# Fitting a nanobody to a HicB-like antitoxin

How can one binder suit both oily and charged groups? This site on a HicB-like antitoxin from Blautia obeum poses that problem. A helical stretch offers nonpolar surface at V43, W47, T50 and A51, with acidic E46 in its midst. A strand runs from nonpolar M27 and A28 to acidic D29 and E30, and a loop adds positive R56.

Target sequence: MNYCIVMKYSAKGNCYIVTVPDLPGCMADERTPNEAFENVKNVIQEWIDTAKTAGREVPEPSFGQDNF

Starting nanobody: QVQLVESGGGPVEAGGSLRLSCAASGRISRFYIMAWFRQAPGKEREFLSVLNLADDSTSIADSVKGRFTMSRDPAKITVYLQMNGLKPEDTAVYYCAAIRAFFLELAGEPKLYRDWGQGTQVTVSS

Predicted starting complex, target first:
Amino acid sequence: MNYCIVMKYSAKGNCYIVTVPDLPGCMADERTPNEAFENVKNVIQEWIDTAKTAGREVPEPSFGQDNF
Amino acid sequence: QVQLVESGGGPVEAGGSLRLSCAASGRISRFYIMAWFRQAPGKEREFLSVLNLADDSTSIADSVKGRFTMSRDPAKITVYLQMNGLKPEDTAVYYCAAIRAFFLELAGEPKLYRDWGQGTQVTVSS
């Protein structure tokens, strides 16, 4: 599944924060953009696994789905 | 991976107090929650308390409210469980656990926690 991610720099934290709009609470931070990108892939899978264990529905990717 | 090490357990007389510590290391961040559970022989793991690393907010189970409090070291990721007025029924192995804060309303569900300490024994004598 391909989820849209949003990456922002936090000057206060001196880090990059990644959120996943379709997966509420799915967030990661790292010091570099490359680390944040690699980490968010693992965090997405953790979110999905946790949702399944909890009996929660896993949303389909919908945010930012465009033919660009 | 998050590593968790509990300490501070041991024997204590009824009415006494203990403070448990859990030192966290590895890939832990403000996006995690840390919780205390306990397990008495022959029983399921019981939720005691949770602390949200993002804002230091805490929640505590009704069964221990007024006797147990949870806090953290402001300089490092070490959480504490202060236990007062201990009773023989508090005898258990106490576990520290951590997970990403995906579903805060489910913080009391032990099956959702991925990272666990090895536990520390608390034995309360009458």

Numbering is sequential along each chain and follows no antibody scheme. All structures and changes in binding are computed, and none has been checked by experiment. Each trial mutates the best design so far, called the parent, in its CDR1 or CDR3 loop.

## Trial 1: R to S at position 100, F to R at position 103

What happens when CDR3 loses one arginine and gains another? Predicted affinity falls sharply. In the parent, R100 lies against the target's V43, forms a salt bridge with E46 and hydrogen bonds to the M27 backbone, while F103 covers W47, T50 and A51. The variant cannot be placed reliably. A charge on that largely nonpolar patch may be costly, but the two mutations cannot be separated.

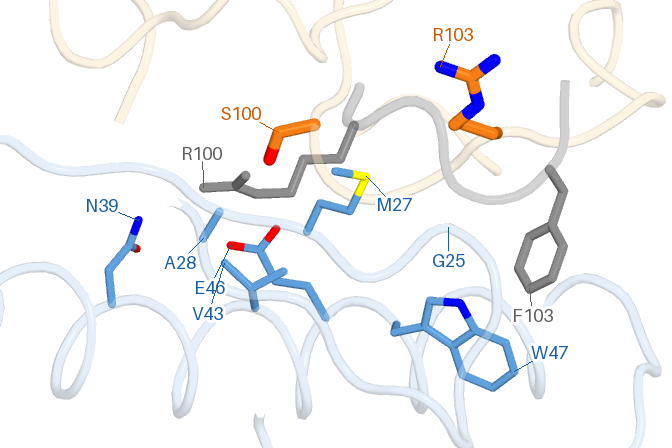
R to S at position 100 and F to R at position 103, overlaid on the parent's pose, with old side chains gray, new ones orange and target residues, including E46 and W47, blue. The close-ups each come from a single predicted structure, whose polar contacts are dashed; the discussion ignores those that don't recur across predictions.

## Trial 2: L to W at position 112, R to G at position 114

How does CDR3 respond to one larger side chain and one removed? The modelled interface deteriorates. W112 touches the target's T53 and A54, as leucine did, but G114 cannot keep arginine's hydrogen bond to T50. The binder's K111 also leaves T53, and a new contact between F103 and the target's R56 apparently does not compensate.

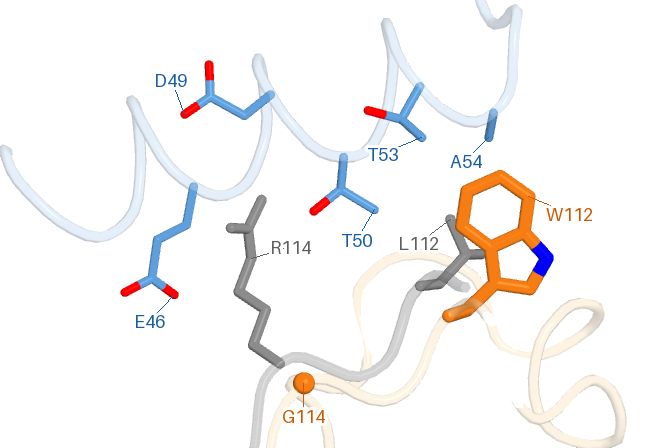
L to W at position 112 and R to G at position 114, with target T50, T53 and A54.

## Trial 3: R to H at position 27, F to D at position 103, K to L at position 111

What follows from rearranging charges in both loops? The predicted effect is strongly negative. The parent's R27 pairs with the target's E30, K111 touches T53, and F103 lies on W47, T50 and A51. No dependable pose emerges for the variant. Aspartate would be expensive to bury where the ring sat, though all three mutations may contribute.

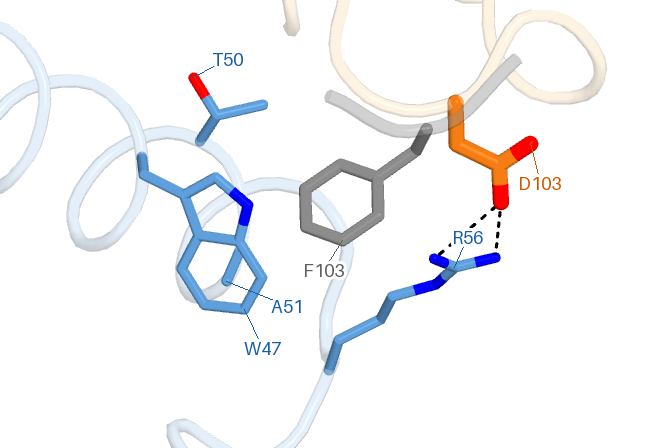
F to D at position 103, with target W47, T50, A51 and R56.

## Trial 4: S to L at position 29, R to H at position 100, F to Q at position 102

What if CDR1 gains a leucine and CDR3 two neutral polar groups? The variant is expected to be a much weaker binder. F102 spans the target's C26, V43, E46, W47 and T50, whereas glutamine keeps only W47. H100 stays against V43 but loses arginine's polar bonds, and the binder's Y32 gains a hydrogen bond to E46. L29, like serine, only grazes the target's D29. The shrunken footprint at 102 is a plausible cause.

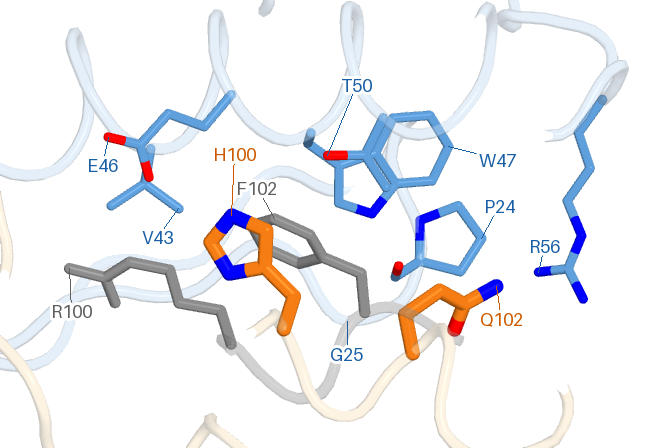
F to Q at position 102 and R to H at position 100, with target V43, E46, W47 and T50.

## Trial 5: F to I at position 31, I to G at position 99, L to I at position 112

How does reshaping three nonpolar side chains play out? Predicted affinity drops steeply. In CDR1, F31 lies across the target's M27, A28 and D29, but isoleucine reaches only M27. G99 gives up a faint contact with T50, and I112 shifts from T53 and A54 to T50. New hydrogen bonds, from the binder's S29 to D29 and from K111 to the T53 backbone, do not rescue it. The strand may need a flat ring.

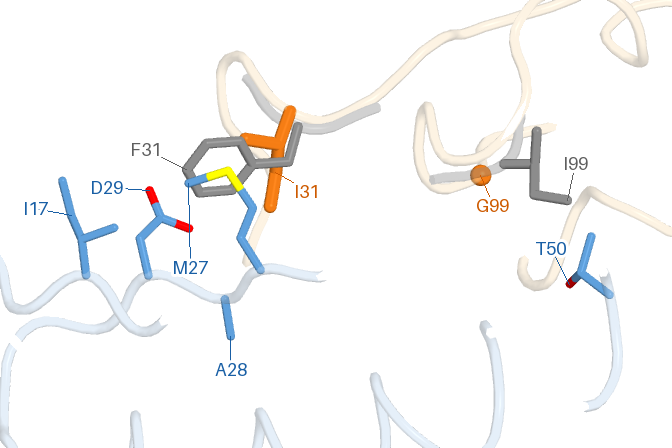
F to I at position 31 and I to G at position 99, with target M27, A28, D29 and T50.

## Trial 6: F to Y at position 31, L to P at position 104

What do a hydroxyl in CDR1 and a proline in CDR3 bring? The modelled interface improves, and this variant becomes the parent. Y31 keeps the ring's contacts with the target's M27, A28 and D29 and adds a hydrogen bond to D29. Tyrosine thus suits a strand that is part nonpolar and part acidic. Neither residue at 104 touches the target steadily, but proline could help by stiffening the loop.

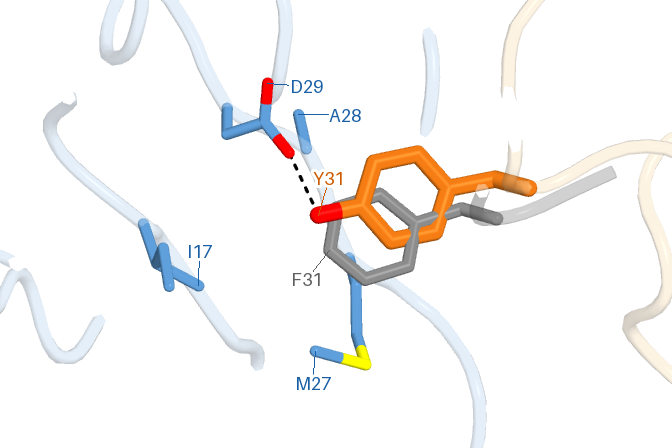
F to Y at position 31, with target M27, A28 and D29.

## Trial 7: Y to G at position 31, E to D at position 105

What comes of removing a ring and shortening an acid? The pair is predicted to be deleterious. G31 merely brushes the target's M27, losing tyrosine's cover of the strand and its bond to D29. The binder's R100 also loses its backbone bond to M27. Since D105 preserves glutamate's salt bridge with the target's R56, the missing ring is the likelier cause.

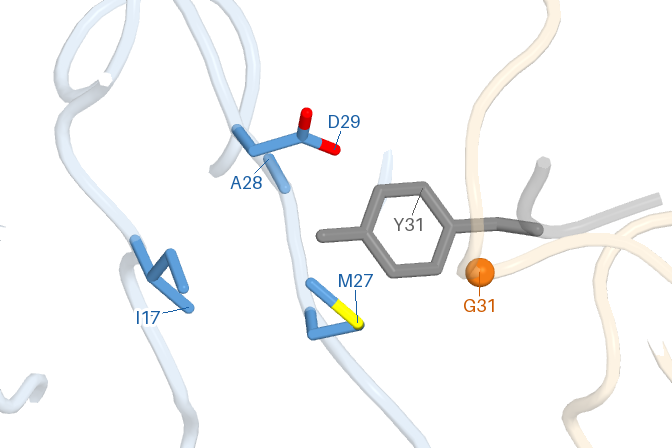
Y to G at position 31, with target M27, A28 and D29.

## Trial 8: F to R at position 102, F to I at position 103

How does CDR3 fare with a charge and a branched chain in place of its rings? Predicted affinity falls a long way. Together the parent's phenylalanines cover the target from G25 and C26 to W47, T50 and A51. The variant has no trustworthy pose, but neither replacement offers the broad, flat face that this surface seems to suit.

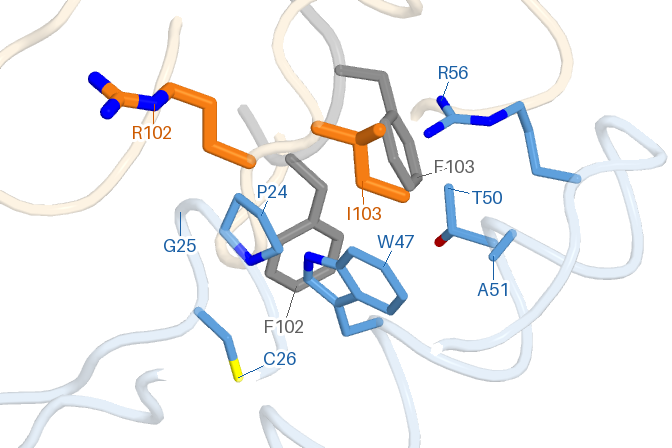
F to R at position 102 and F to I at position 103, with target C26, W47, T50 and A51.

## Trial 9: I to L at position 99, F to R at position 102, R to Y at position 114

What if an arginine and a ring trade ends of CDR3, alongside a leucine swap? The predicted effect is again strongly negative. In the parent, I99 grazes the target's T50, R114 rests against E46, and F102 lies among V43, E46 and W47. The variant's placement is uncertain. Arginine at 102 might pair with E46 in principle, but its charge probably fits the nonpolar surroundings poorly.

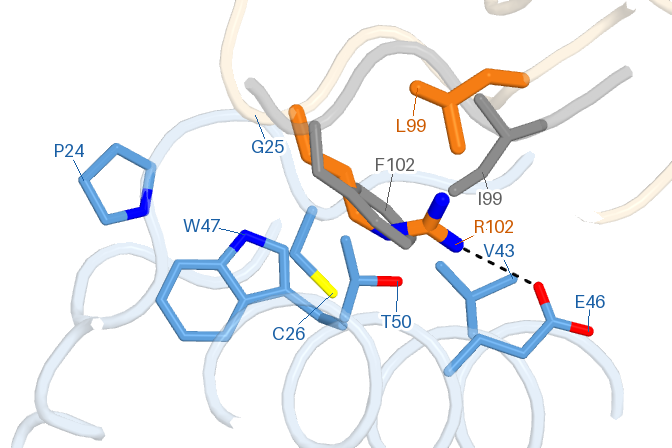
F to R at position 102 and I to L at position 99, with target V43, E46, W47 and T50.

## Trial 10: Y to H at position 31, E to Q at position 105

What is the effect of a smaller ring and a neutralized acid? A weaker binder is expected. H31 still touches the target's M27 and hydrogen bonds to D29, but loses A28. Uncharged Q105 cannot keep the salt bridge with the target's R56 and only skims it. Either loss could explain the result.

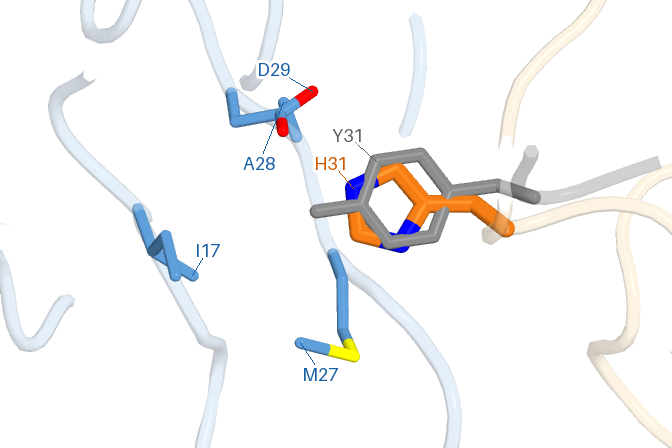
Y to H at position 31, with target M27, A28 and D29.

## Trial 11: I to T at position 99, L to V at position 112

Does trimming two CDR3 side chains matter? The change is predicted to be about neutral, and the parent stays. T99 loses a marginal contact with the target's T50. V112 gives up leucine's hold on T53 and A54, only brushing T50 and A54, while the binder's K111 settles against A54. These positions appear tolerant.

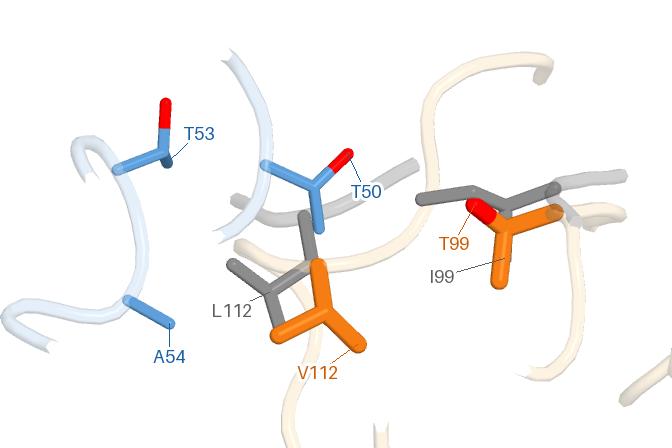
L to V at position 112 and I to T at position 99, with target T50, T53 and A54.

## Trial 12: R to Y at position 100, F to R at position 102, L to Q at position 112

What if CDR3's charge and ring switch places while a leucine turns polar? The modelled interface deteriorates badly, with no reliable pose. The mutations remove the arginine paired with the target's E46, the ring against V43 and W47, and the leucine on T53 and A54. A tyrosine nearby apparently cannot stand in for F102, although no mutation is isolated.

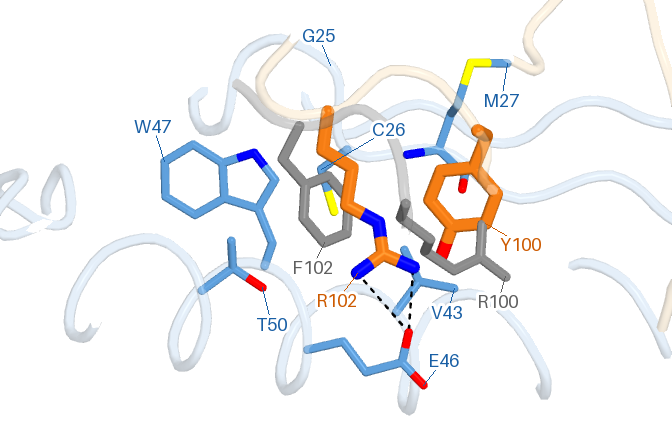
F to R at position 102 and R to Y at position 100, with target M27, V43, E46 and W47.

## Trial 13: R to S at position 100, F to Y at position 103

How do two hydroxyl-bearing residues fare in CDR3? They are predicted to be highly deleterious. S100 hydrogen bonds to the target's E46 but loses the salt bridge and the contacts with V43 and M27. Y103 keeps T50 and A51 but trades W47 for R56, and F102 leaves the target's C26. The binder's R27 gains a contact with N39 and its R30 a salt bridge with D29, yet these do not offset what may be poorer seating of both rings.

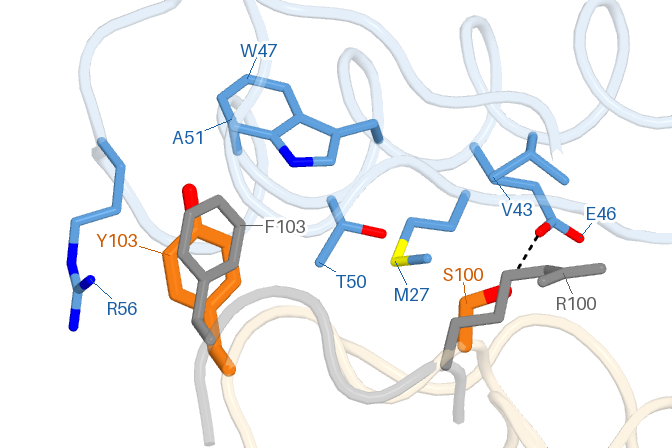
F to Y at position 103 and R to S at position 100, with target E46, W47, T50 and R56.

## Trial 14: S to N at position 29, A to N at position 101

What does an asparagine in each loop do? Predicted affinity rises, and both mutations are carried forward. Neither position touches the target steadily before or after, and the binder's R100 even loses its bond to the target's M27 backbone. The contacts do not explain this gain.

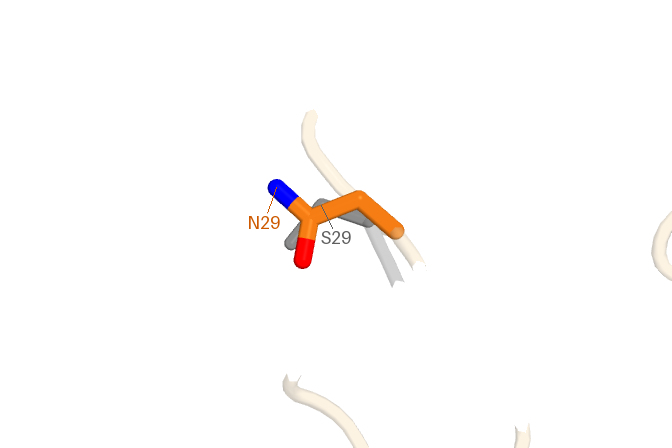
S to N at position 29, with no target residue near enough to be drawn.

## Trial 15: R to K at position 27, F to W at position 102, F to A at position 103

What happens when one ring grows, its neighbor goes, and lysine replaces an arginine? The variant is expected to bind far more weakly. W102 retains the target's V43, E46, W47 and T50 and hydrogen bonds to T50, but loses C26. A103 abandons W47, T50 and A51 and only grazes R56, while K27 loses faint contacts with E30 and N39. The binder's R100 regains its backbone bond and L106 reaches R56, but a larger ring seemingly cannot do the work of two.

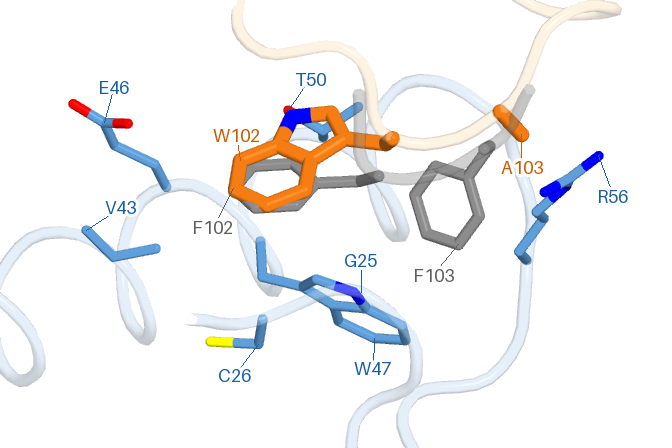
F to W at position 102 and F to A at position 103, with target V43, E46, W47, T50 and R56.

## Trial 16: I to G at position 99, R to G at position 100, L to I at position 112

How does CDR3 respond to adjacent glycines and an isoleucine? The predicted effect is positive, and the variant becomes the parent. G99 drops a faint contact with the target's T50, G100 gives up V43 and the E46 salt bridge, and I112 moves from T53 and A54 to T50. Meanwhile the binder's N29 hydrogen bonds to the target's M27 backbone, and R30 forms a salt bridge with D29. The glycines may let CDR1 settle closer.

R100 is therefore dispensable here, which suggests that its earlier replacements suffered at least partly from the accompanying ring mutations. Likewise, G99 and I112 also appear in trial 5, pointing toward I31 as the problem there, although the parents differ.

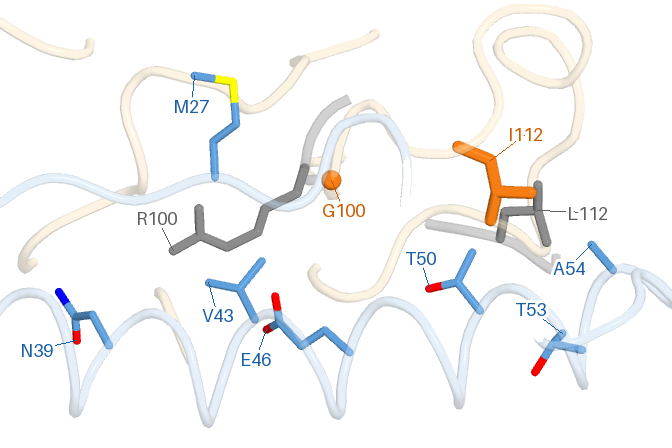
L to I at position 112 and R to G at position 100, with target V43, E46, T50, T53 and A54.

## The resulting design

The best design combines the mutations of trials 6, 14 and 16. It is expected to be a much stronger binder than the starting nanobody, and its interface is modelled with confidence.

Final sequence: QVQLVESGGGPVEAGGSLRLSCAASGRINRYYIMAWFRQAPGKEREFLSVLNLADDSTSIADSVKGRFTMSRDPAKITVYLQMNGLKPEDTAVYYCAAGGNFFPELAGEPKIYRDWGQGTQVTVSS

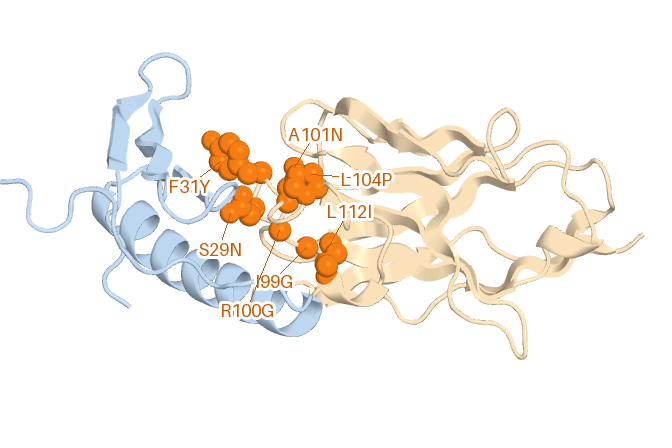
The whole final complex, with the target pale blue, the binder pale orange and side chains that differ from the start as orange spheres.

## What this target wants

The predictions favor phenylalanine at binder positions 102 and 103, covering the target's surface around V43, W47, T50 and A51. Every variant altering either ring is predicted to be much weaker, though always with other mutations present. At position 31 they favor tyrosine, which covers the target's M27 and A28 and bonds to D29.

Around these rings, the favored design matches charges: the binder's R27 with the target's E30, R30 with D29, R114 with E46, and E105 with R56. Its Y32 also hydrogen bonds to E46, and its N29 to the M27 backbone. Positions 99 and 112 accept several side chains, and 100 can be glycine in the final setting.

The predictions argue against charged, polar or smaller residues at 102 and 103, against losing the ring at 31, and more tentatively against neutralizing 105 or stripping the side chain from 114.